The target was [ribosomal protein bS18]-alanine N-acetyltransferase from Betaproteobacteria.

Target sequence: MILRPVAYNELPELASLDARANRSPWSLFSYQQSASQPQHQIIGAYDEGGELLGACVFSQVLDEGEILQLCIRYEKQRNGYAYQLLEQICNDLREQQVNQIFLEVMVGNLAAINLYHKIGFNVISTRKNYYNVNGKYIDALVMAKQL

Starting minibinder sequence: DEEKREILKEILEEVIDAQNEIYDIIKEFLEKGNEPSESTPEVRKLYRFYKRLHRIKKFLIRIIDQ

Backbone model:
Amino acid sequence: MILRPVAYNELPELASLDARANRSPWSLFSYQQSASQPQHQIIGAYDEGGELLGACVFSQVLDEGEILQLCIRYEKQRNGYAYQLLEQICNDLREQQVNQIFLEVMVGNLAAINLYHKIGFNVISTRKNYYNVNGKYIDALVMAKQL
Amino acid sequence: DEEKREILKEILEEVIDAQNEIYDIIKEFLEKGNEPSESTPEVRKLYRFYKRLHRIKKFLIRIIDQ
């Protein structure tokens, strides 16, 4: 698995991958807006043949980081790629003097919550009715990891 | 509807522009030799405003992407 920045012209493929991979996917528009922000990075995971396996969008401001979006190609899920990608990002941020990383996740997204716990994130608060999925409001967990 | 979503995208762009302006000011403080852990009360206050805009930005993205 090779990690590198996702190029701007790869964002349509990333958005298509995300749409199949997540219950709350980012649109191409959202990826493009993120790519225009200097504090954001979009890091992709690629196989030996150069196929995009997934990506993580994260930000860094001062000594804090945030995971904004994470997706792994649907057919490649449950192979440890998300774990490996996040672990490397956390290590890179630690080397850049980030001491805390945050994220938000839907309460019902048990697979993601379990992954984040395994990496060392812990729940620090709850945001009531944070998500609206087809008229149903769903809480978000705010999770943090100390680096 | 499509018209409402276009209005939200315009608002999102304004929020992003404001957030980037704050980030540029914070970055300038860091480039003057300040470390993240040594941020001044003024920089921390700017970061609080940055975070408020950040929450609005994420809210708008969630609505637009629905």

All structures and effects described here were computed predictions rather than measurements, and real binding may differ.

A quick pass on the binder mutations Y50F, K57L and R62L suggested little change in predicted binding. All three removed hydrogen bonds from the second helix. F50 still lay against target Q39 and V61, L57 gave up its bonds to target Q37 and H40, and L62 rested on target Y130 and Y131. New contacts, including a salt bridge from binder K51 to target E64, may have offset the losses. The starting sequence remained the working design.

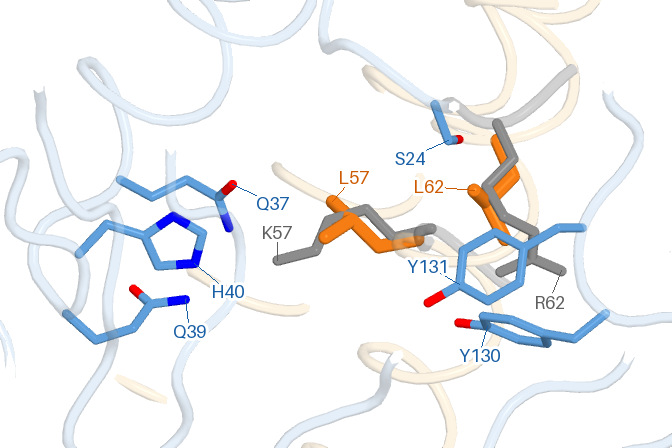
R62L and K57L are shown near target Q37, H40, Y130 and Y131, with old side chains gray, new ones orange and target residues blue. Only one of the repeated predictions is pictured each time, with dashes for its possible hydrogen bonds; some don't hold up in repeat predictions, and the text doesn't count them.

With I16T and Y47F, predicted binding improved. On the first helix, T16 lost most of the isoleucine's contact with target Q33 and Q37. On the second, F47 kept its ring against target V61, L62 and E64 but shed the hydrogen bond to E64, which now paired with binder K51. Removing the hydroxyl may have freed that carboxylate for a charged partner, although neither mutation was tested alone. Both entered the working design.

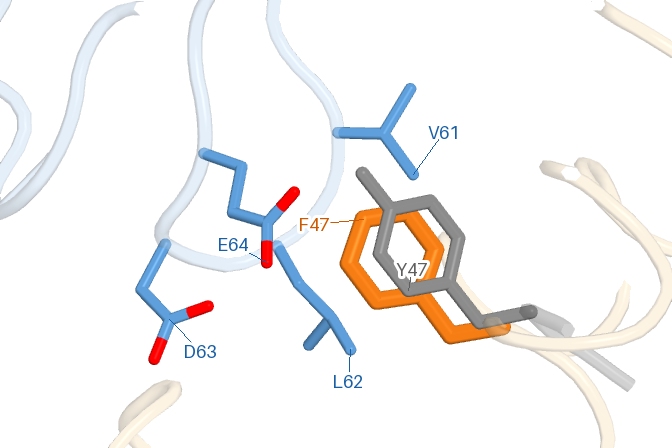
Y47F is shown with target V61, L62, D63 and E64.

Modeling suggested that, upon S39A, F47I and K58R, the binder lost much of its affinity. Loop position 39 only grazed target L62 with either side chain, and R58 preserved the salt bridges to target E66 and E104. I47, however, reached only target L62, letting go of V61 and E64, and binder V43 slipped off L62. The missing ring was the likeliest culprit, and the set was dropped.

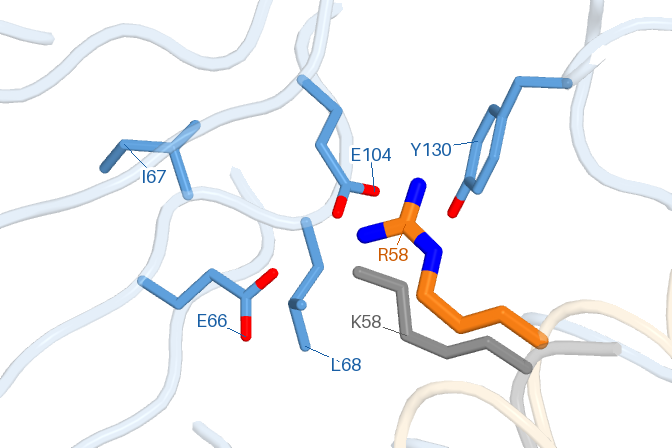
K58R is shown among target E66, L68, E104 and Y130.

A look at E14P, I25K and F49M pointed to stronger predicted binding. None of these helical positions touched the target consistently, before or after. Elsewhere, binder H54 settled against target E66, and binder D65 regained a hydrogen bond to the backbone of target S27. Proline tends to bend a helix, so a small shift in the fold was conceivable, but the contacts gave no direct explanation. All three were carried forward.

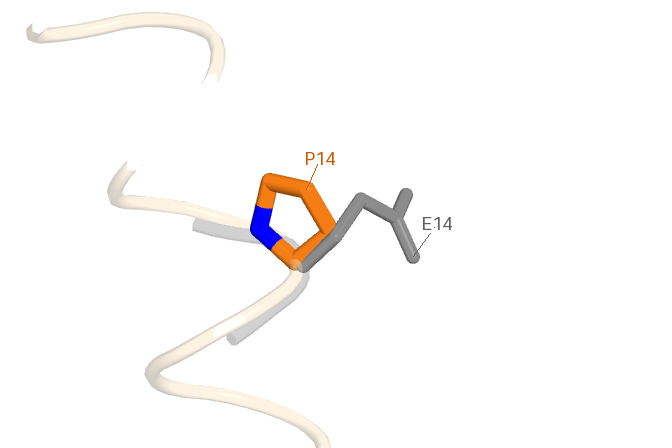
E14P is shown with no target residue near enough to draw.

As for K9G and L30I, modeled binding suffered, and neither was kept. Glycine removed the side chain that had lain against target F29, while I30, near the other end of the first helix, only brushed target L62 where leucine had sat snugly. Either loss of nonpolar contact could have mattered, as could glycine's tendency to loosen a helix.

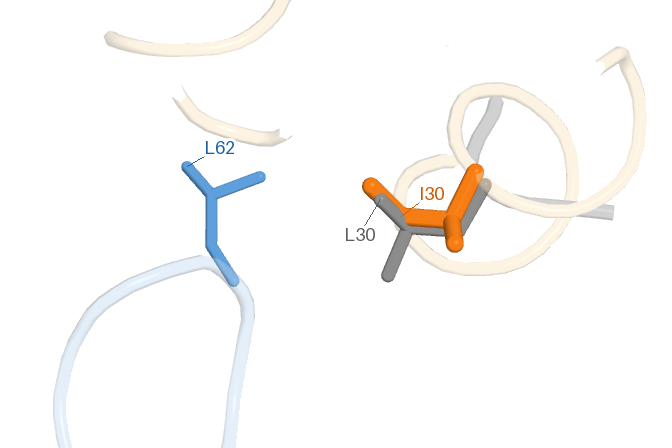
L30I is shown beside target L62.

Upon R55E, the binder was predicted to lose a great deal of affinity. R55, on the second helix, had sat near the like charge of target R127, and glutamate turned that encounter into a salt bridge. It also brought a negative charge close to target E66 and E104, the partners of binder K58. Repulsion from this acidic pair probably outweighed the new bridge, and the working design kept R55.

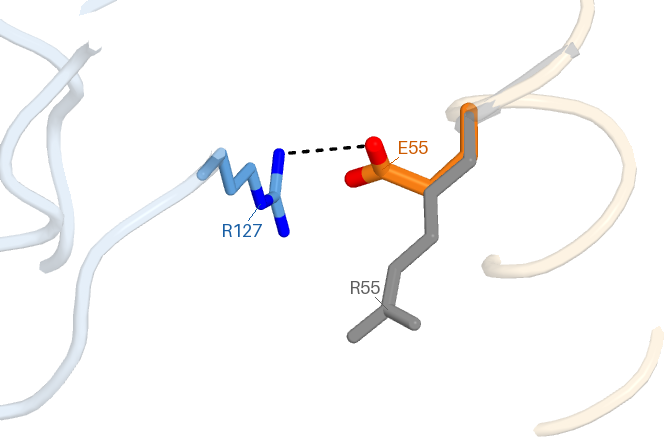
R55E is shown beside target R127.

A pass on F47A and K58R indicated severe harm to predicted binding. Alanine left only a trace of contact with target L62 where the ring had covered V61, L62 and E64, and binder I26 came away from target V61. R58 still bridged target E66 and E104, now joined by binder R55. The ring again looked like the important loss, though K58R had accompanied both substitutions and could not be cleared. The pair was discarded.

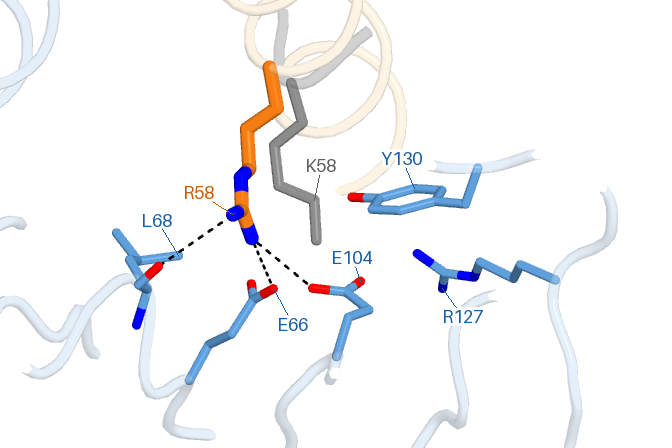
K58R is shown with target E66, L68, E104, R127 and Y130.

In the case of K51M and R55Y, computed binding suffered badly. M51 could not form the salt bridge to target E64, and the binder adopted a different pose, with the methionine against target I124 and S125 and Y55 just skimming target R127. These positive charges on the second helix may have helped orient it over the acidic surface. Neither mutation was retained.

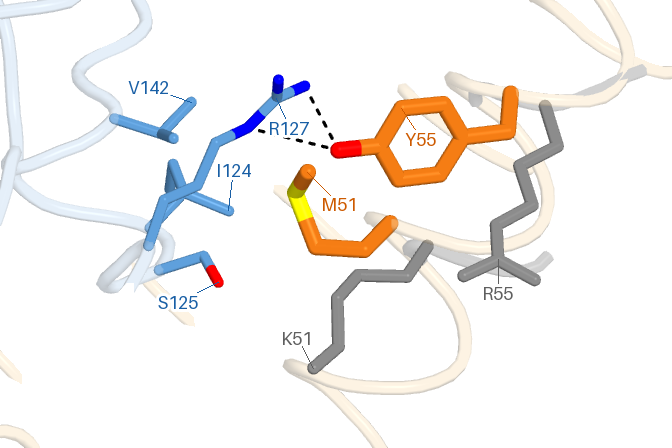
K51M and R55Y are shown near target I124, S125 and R127, with the old binder laid onto the new pose.

Modeling suggested that I26K and L30F cost the binder much of its affinity. Both altered the first helix where it covered the target's hydrophobic V61 and L62. K26 held on to L62 alone, F30 found no lasting contact, and binder Y23 also lost V61. A charge probably suited this greasy patch poorly, and the ring may not have fitted where leucine had. The working design stood.

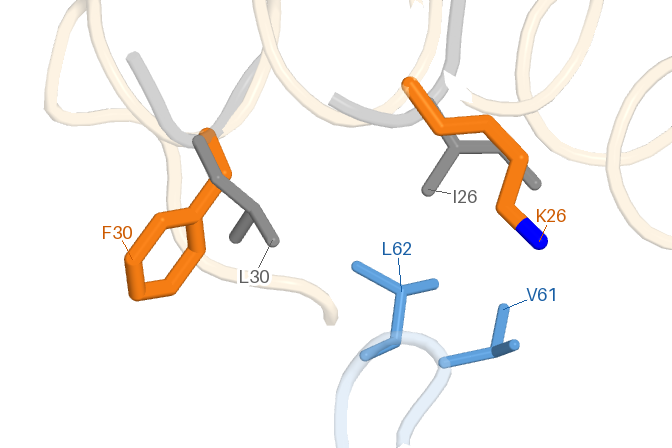
I26K and L30F are shown with target V61 and L62.

The trial of Y23I, K57L and K58H gave far weaker predicted binding and was set aside. Y23 had spread across target P38, Q39 and V61, whereas isoleucine reached only Q39. Position 57 hardly met the target either way. H58, shorter than lysine and mostly uncharged, traded the salt bridges to target E66 and E104 for a hydrogen bond and contact with target Y130. Both the lost ring and the lost charge were plausible causes.

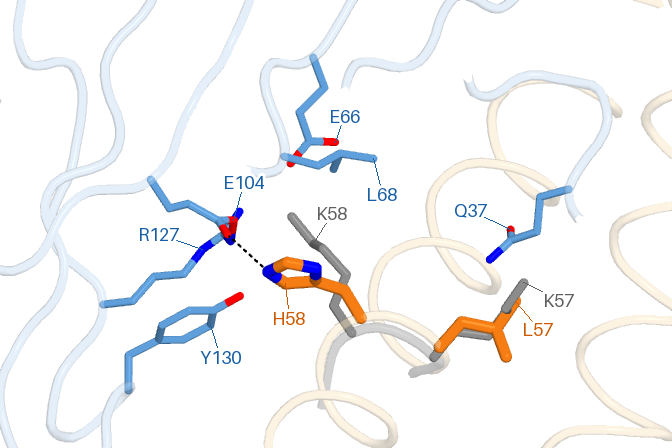
K58H and K57L are shown with target Q37, E66, E104 and Y130.

On the matter of I61L, predicted binding improved. Near the end of the second helix, isoleucine had only glanced off target S30, but leucine lay against target F29, a ring also contacted by binder K9, L12 and I64. Leucine branches one carbon farther from the backbone, which apparently placed its bulk where it could extend this hydrophobic cluster. I61L joined the working design.

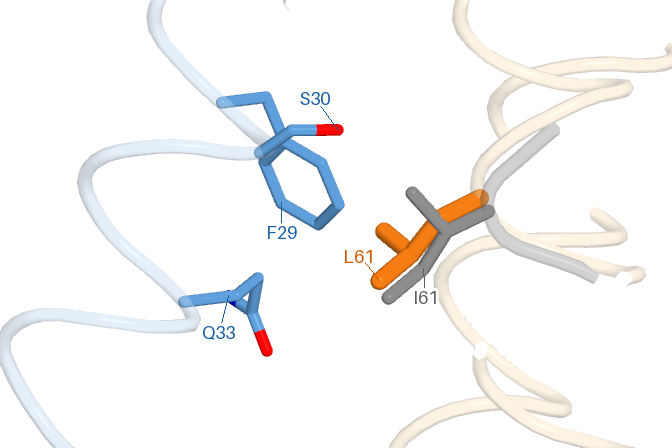
I61L is shown with target F29, S30 and Q33.

Upon F29Y, D65E and Q66R, the binder's modeled affinity fell sharply. The binder's own F29, on the first helix, had leaned on target L62, and tyrosine lost that contact, perhaps because its hydroxyl suited the nonpolar site poorly. E65 kept the hydrogen bonds to target S27 and S30 but left target W26, and the terminal R66 scarcely reached target N132. The blame could not be apportioned, and none was kept.

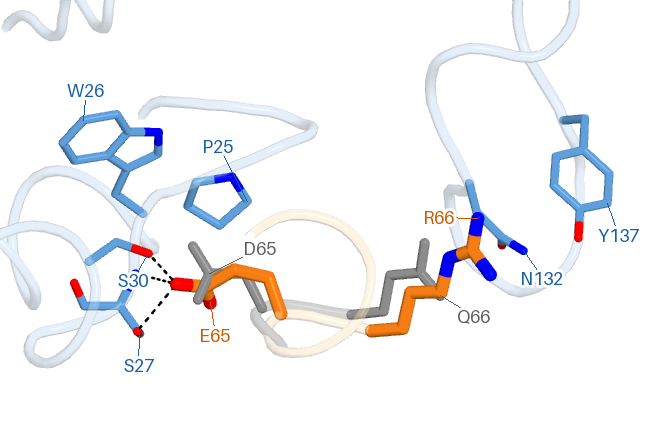
D65E and Q66R are shown near target W26, S27, S30 and N132.

A quick pass on R44D suggested that it hurt predicted binding. R44, early in the second helix, had formed a salt bridge with D63 in a target loop. The short, negative aspartate made no stable contact, and new hydrogen bonds from binder N20 and K57 to target Q37 apparently did not compensate. The arginine stayed.

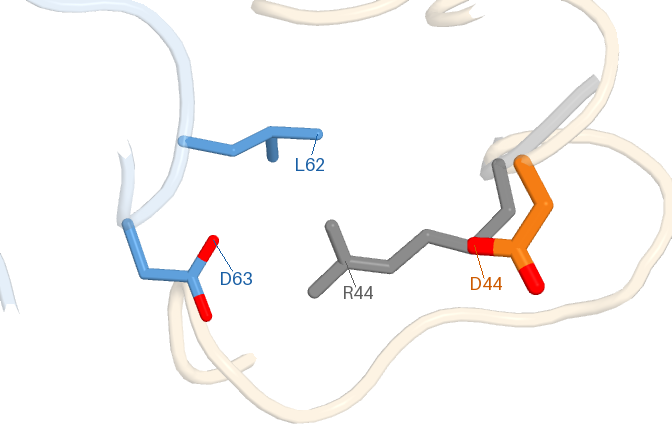
R44D is shown beside target L62 and D63.

With E13K, expected binding suffered, and the mutation was dropped. Neither side chain at this first-helix position engaged the target. The salt bridge between binder R44 and target D63 disappeared, echoing the previous trial, but the contacts did not reveal how the charge reversal had disturbed it.

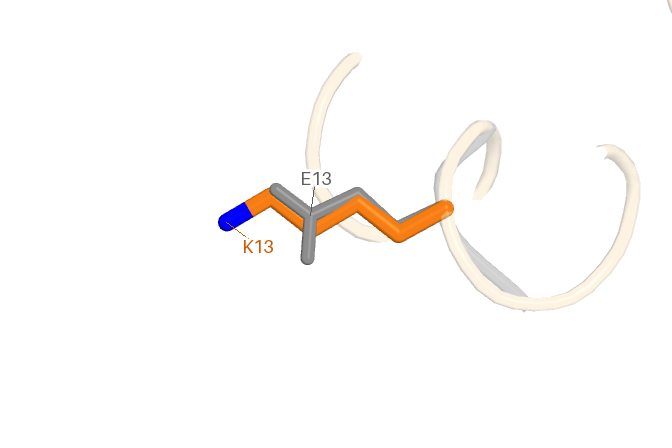
E13K is shown with no target residue within drawing distance.

Modeling suggested that, upon I64T, the binder lost affinity. Threonine still touched target F29 from the end of the second helix, but it offered a smaller, more polar surface, probably a poorer match for an aromatic ring. Nearby, binder L61 took over contact with target Q33 from binder L12. The working design retained I64.

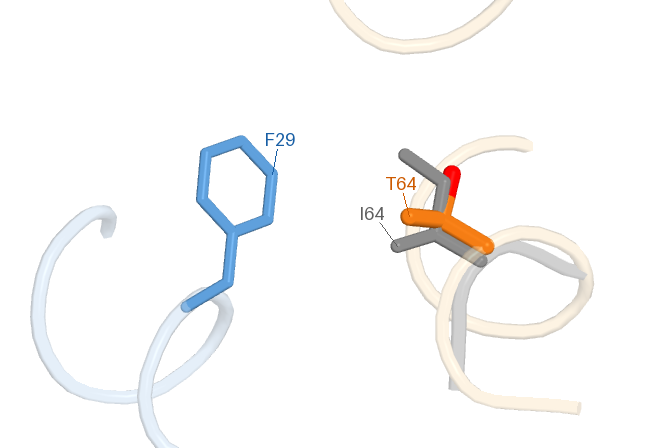
I64T is shown against target F29.

The combination of V43Y, D65T and Q66N was predicted to hurt binding greatly and was rejected. V43 had nestled against target L62, D65 had hydrogen-bonded to target S27 and S30, and Q66 had rested on target N132. The variant could not be placed reliably on the target, so its contacts were unknown. Crowding by the tyrosine and loss of the aspartate's bonds were only possibilities.

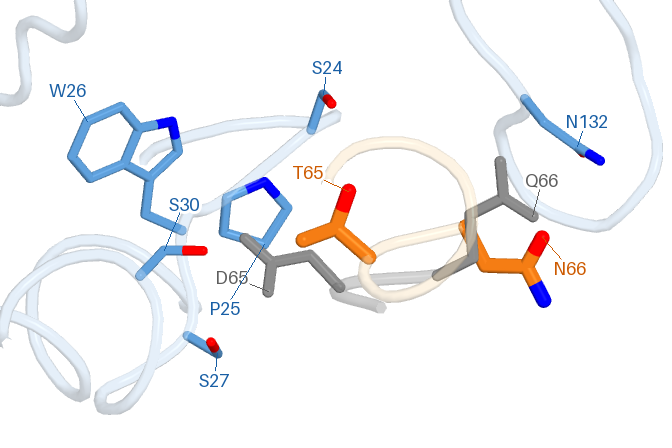
D65T and Q66N are shown near target W26, S27, S30 and N132, with the variant laid onto the earlier design's pose.

As for F47L, K58F and Q66L, computed binding weakened. L47 kept target V61 and E64 but lost L62, while L66 still met target N132. F58 exchanged the salt bridges to target E66 and E104 for contact with target W26 and H40. This, with new first-helix contacts to target Q37, may have cushioned the loss, but the working design was unchanged.

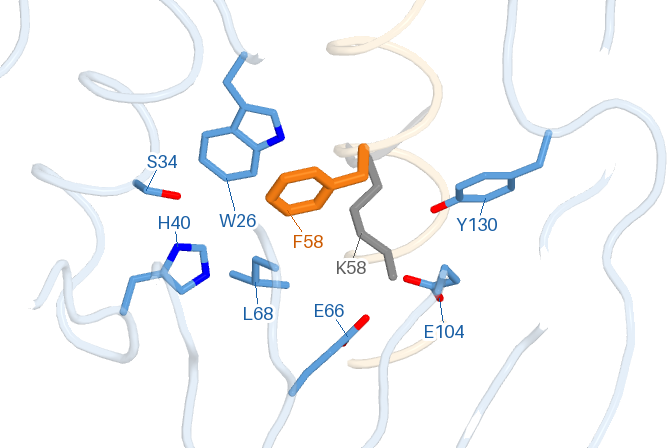
K58F is shown among target W26, H40, E66 and E104.

Upon Y50S, the binder lost predicted affinity. Tyrosine had lain across target Q39 and V61 and hydrogen-bonded to Q39, whereas serine scarcely reached V61. Binder I26 and L30 also came away from target V61 and L62, respectively. Since phenylalanine had been tolerated here, albeit alongside other mutations, the ring probably mattered more than the hydroxyl. Y50 was kept.

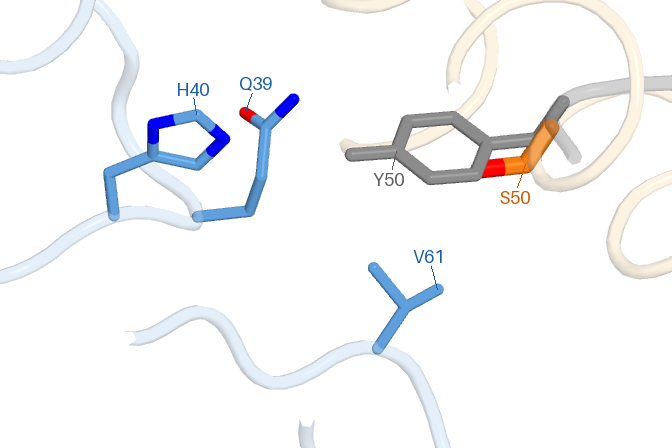
Y50S is shown with target Q39, H40 and V61.

A look at Y23W and R44A indicated weaker modeled binding, and neither was adopted. Tryptophan covered target P38, Q39 and V61 as tyrosine had, though binder I26 lost V61 and binder E38 drew near the like charge of target E64. Alanine removed the salt bridge to target D63. That loss was consistent with R44D, but the larger ring could also have contributed.

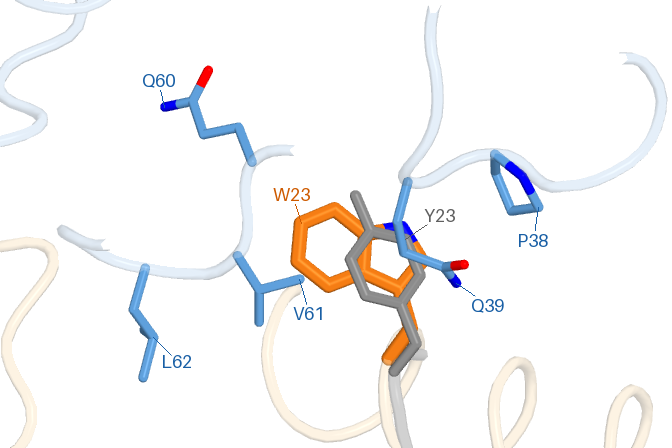
Y23W is shown with target P38, Q39, V61 and L62.

The best design overall was the working design reached with I61L, which also carried E14P, I16T, I25K, Y47F and F49M. It was predicted to bind far better than the starting design, and its interface was modeled with confidence.

Final sequence: DEEKREILKEILEPVTDAQNEIYDKIKEFLEKGNEPSESTPEVRKLFRMYKRLHRIKKFLLRIIDQ

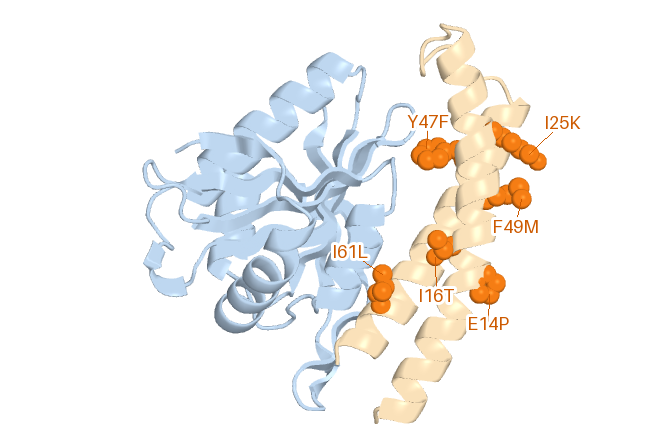
The whole final complex is shown with the target pale blue, the binder pale orange and the side chains that differ from the start as orange spheres.

Taken together, the predictions favored a binder that covered two hydrophobic sites and met the target's acidic residues with positive charge. Around target V61 and L62, they favored aromatic rings at binder positions 23, 47 and 50, supported by the binder's nonpolar I26, F29, L30 and V43. Around target F29, they favored leucine at binder position 61 and isoleucine at 64, alongside K9 and L12. The preferred charge pairs were binder R44 with target D63, binder K51 with target E64, and binder K58 with target E66 and E104, while binder D65 supplied hydrogen bonds to target S27 and S30.

The changes to avoid were shrinking the rings, putting polar or charged groups into either hydrophobic site, and stripping positive charge from binder positions 44, 51, 55 and 58, above all by placing an acid at 55. Within the interface, the predicted preferences were clearest at binder positions 44, 50, 55, 61 and 64, each mutated alone; the rest were inferred from contacts and from mutations made together.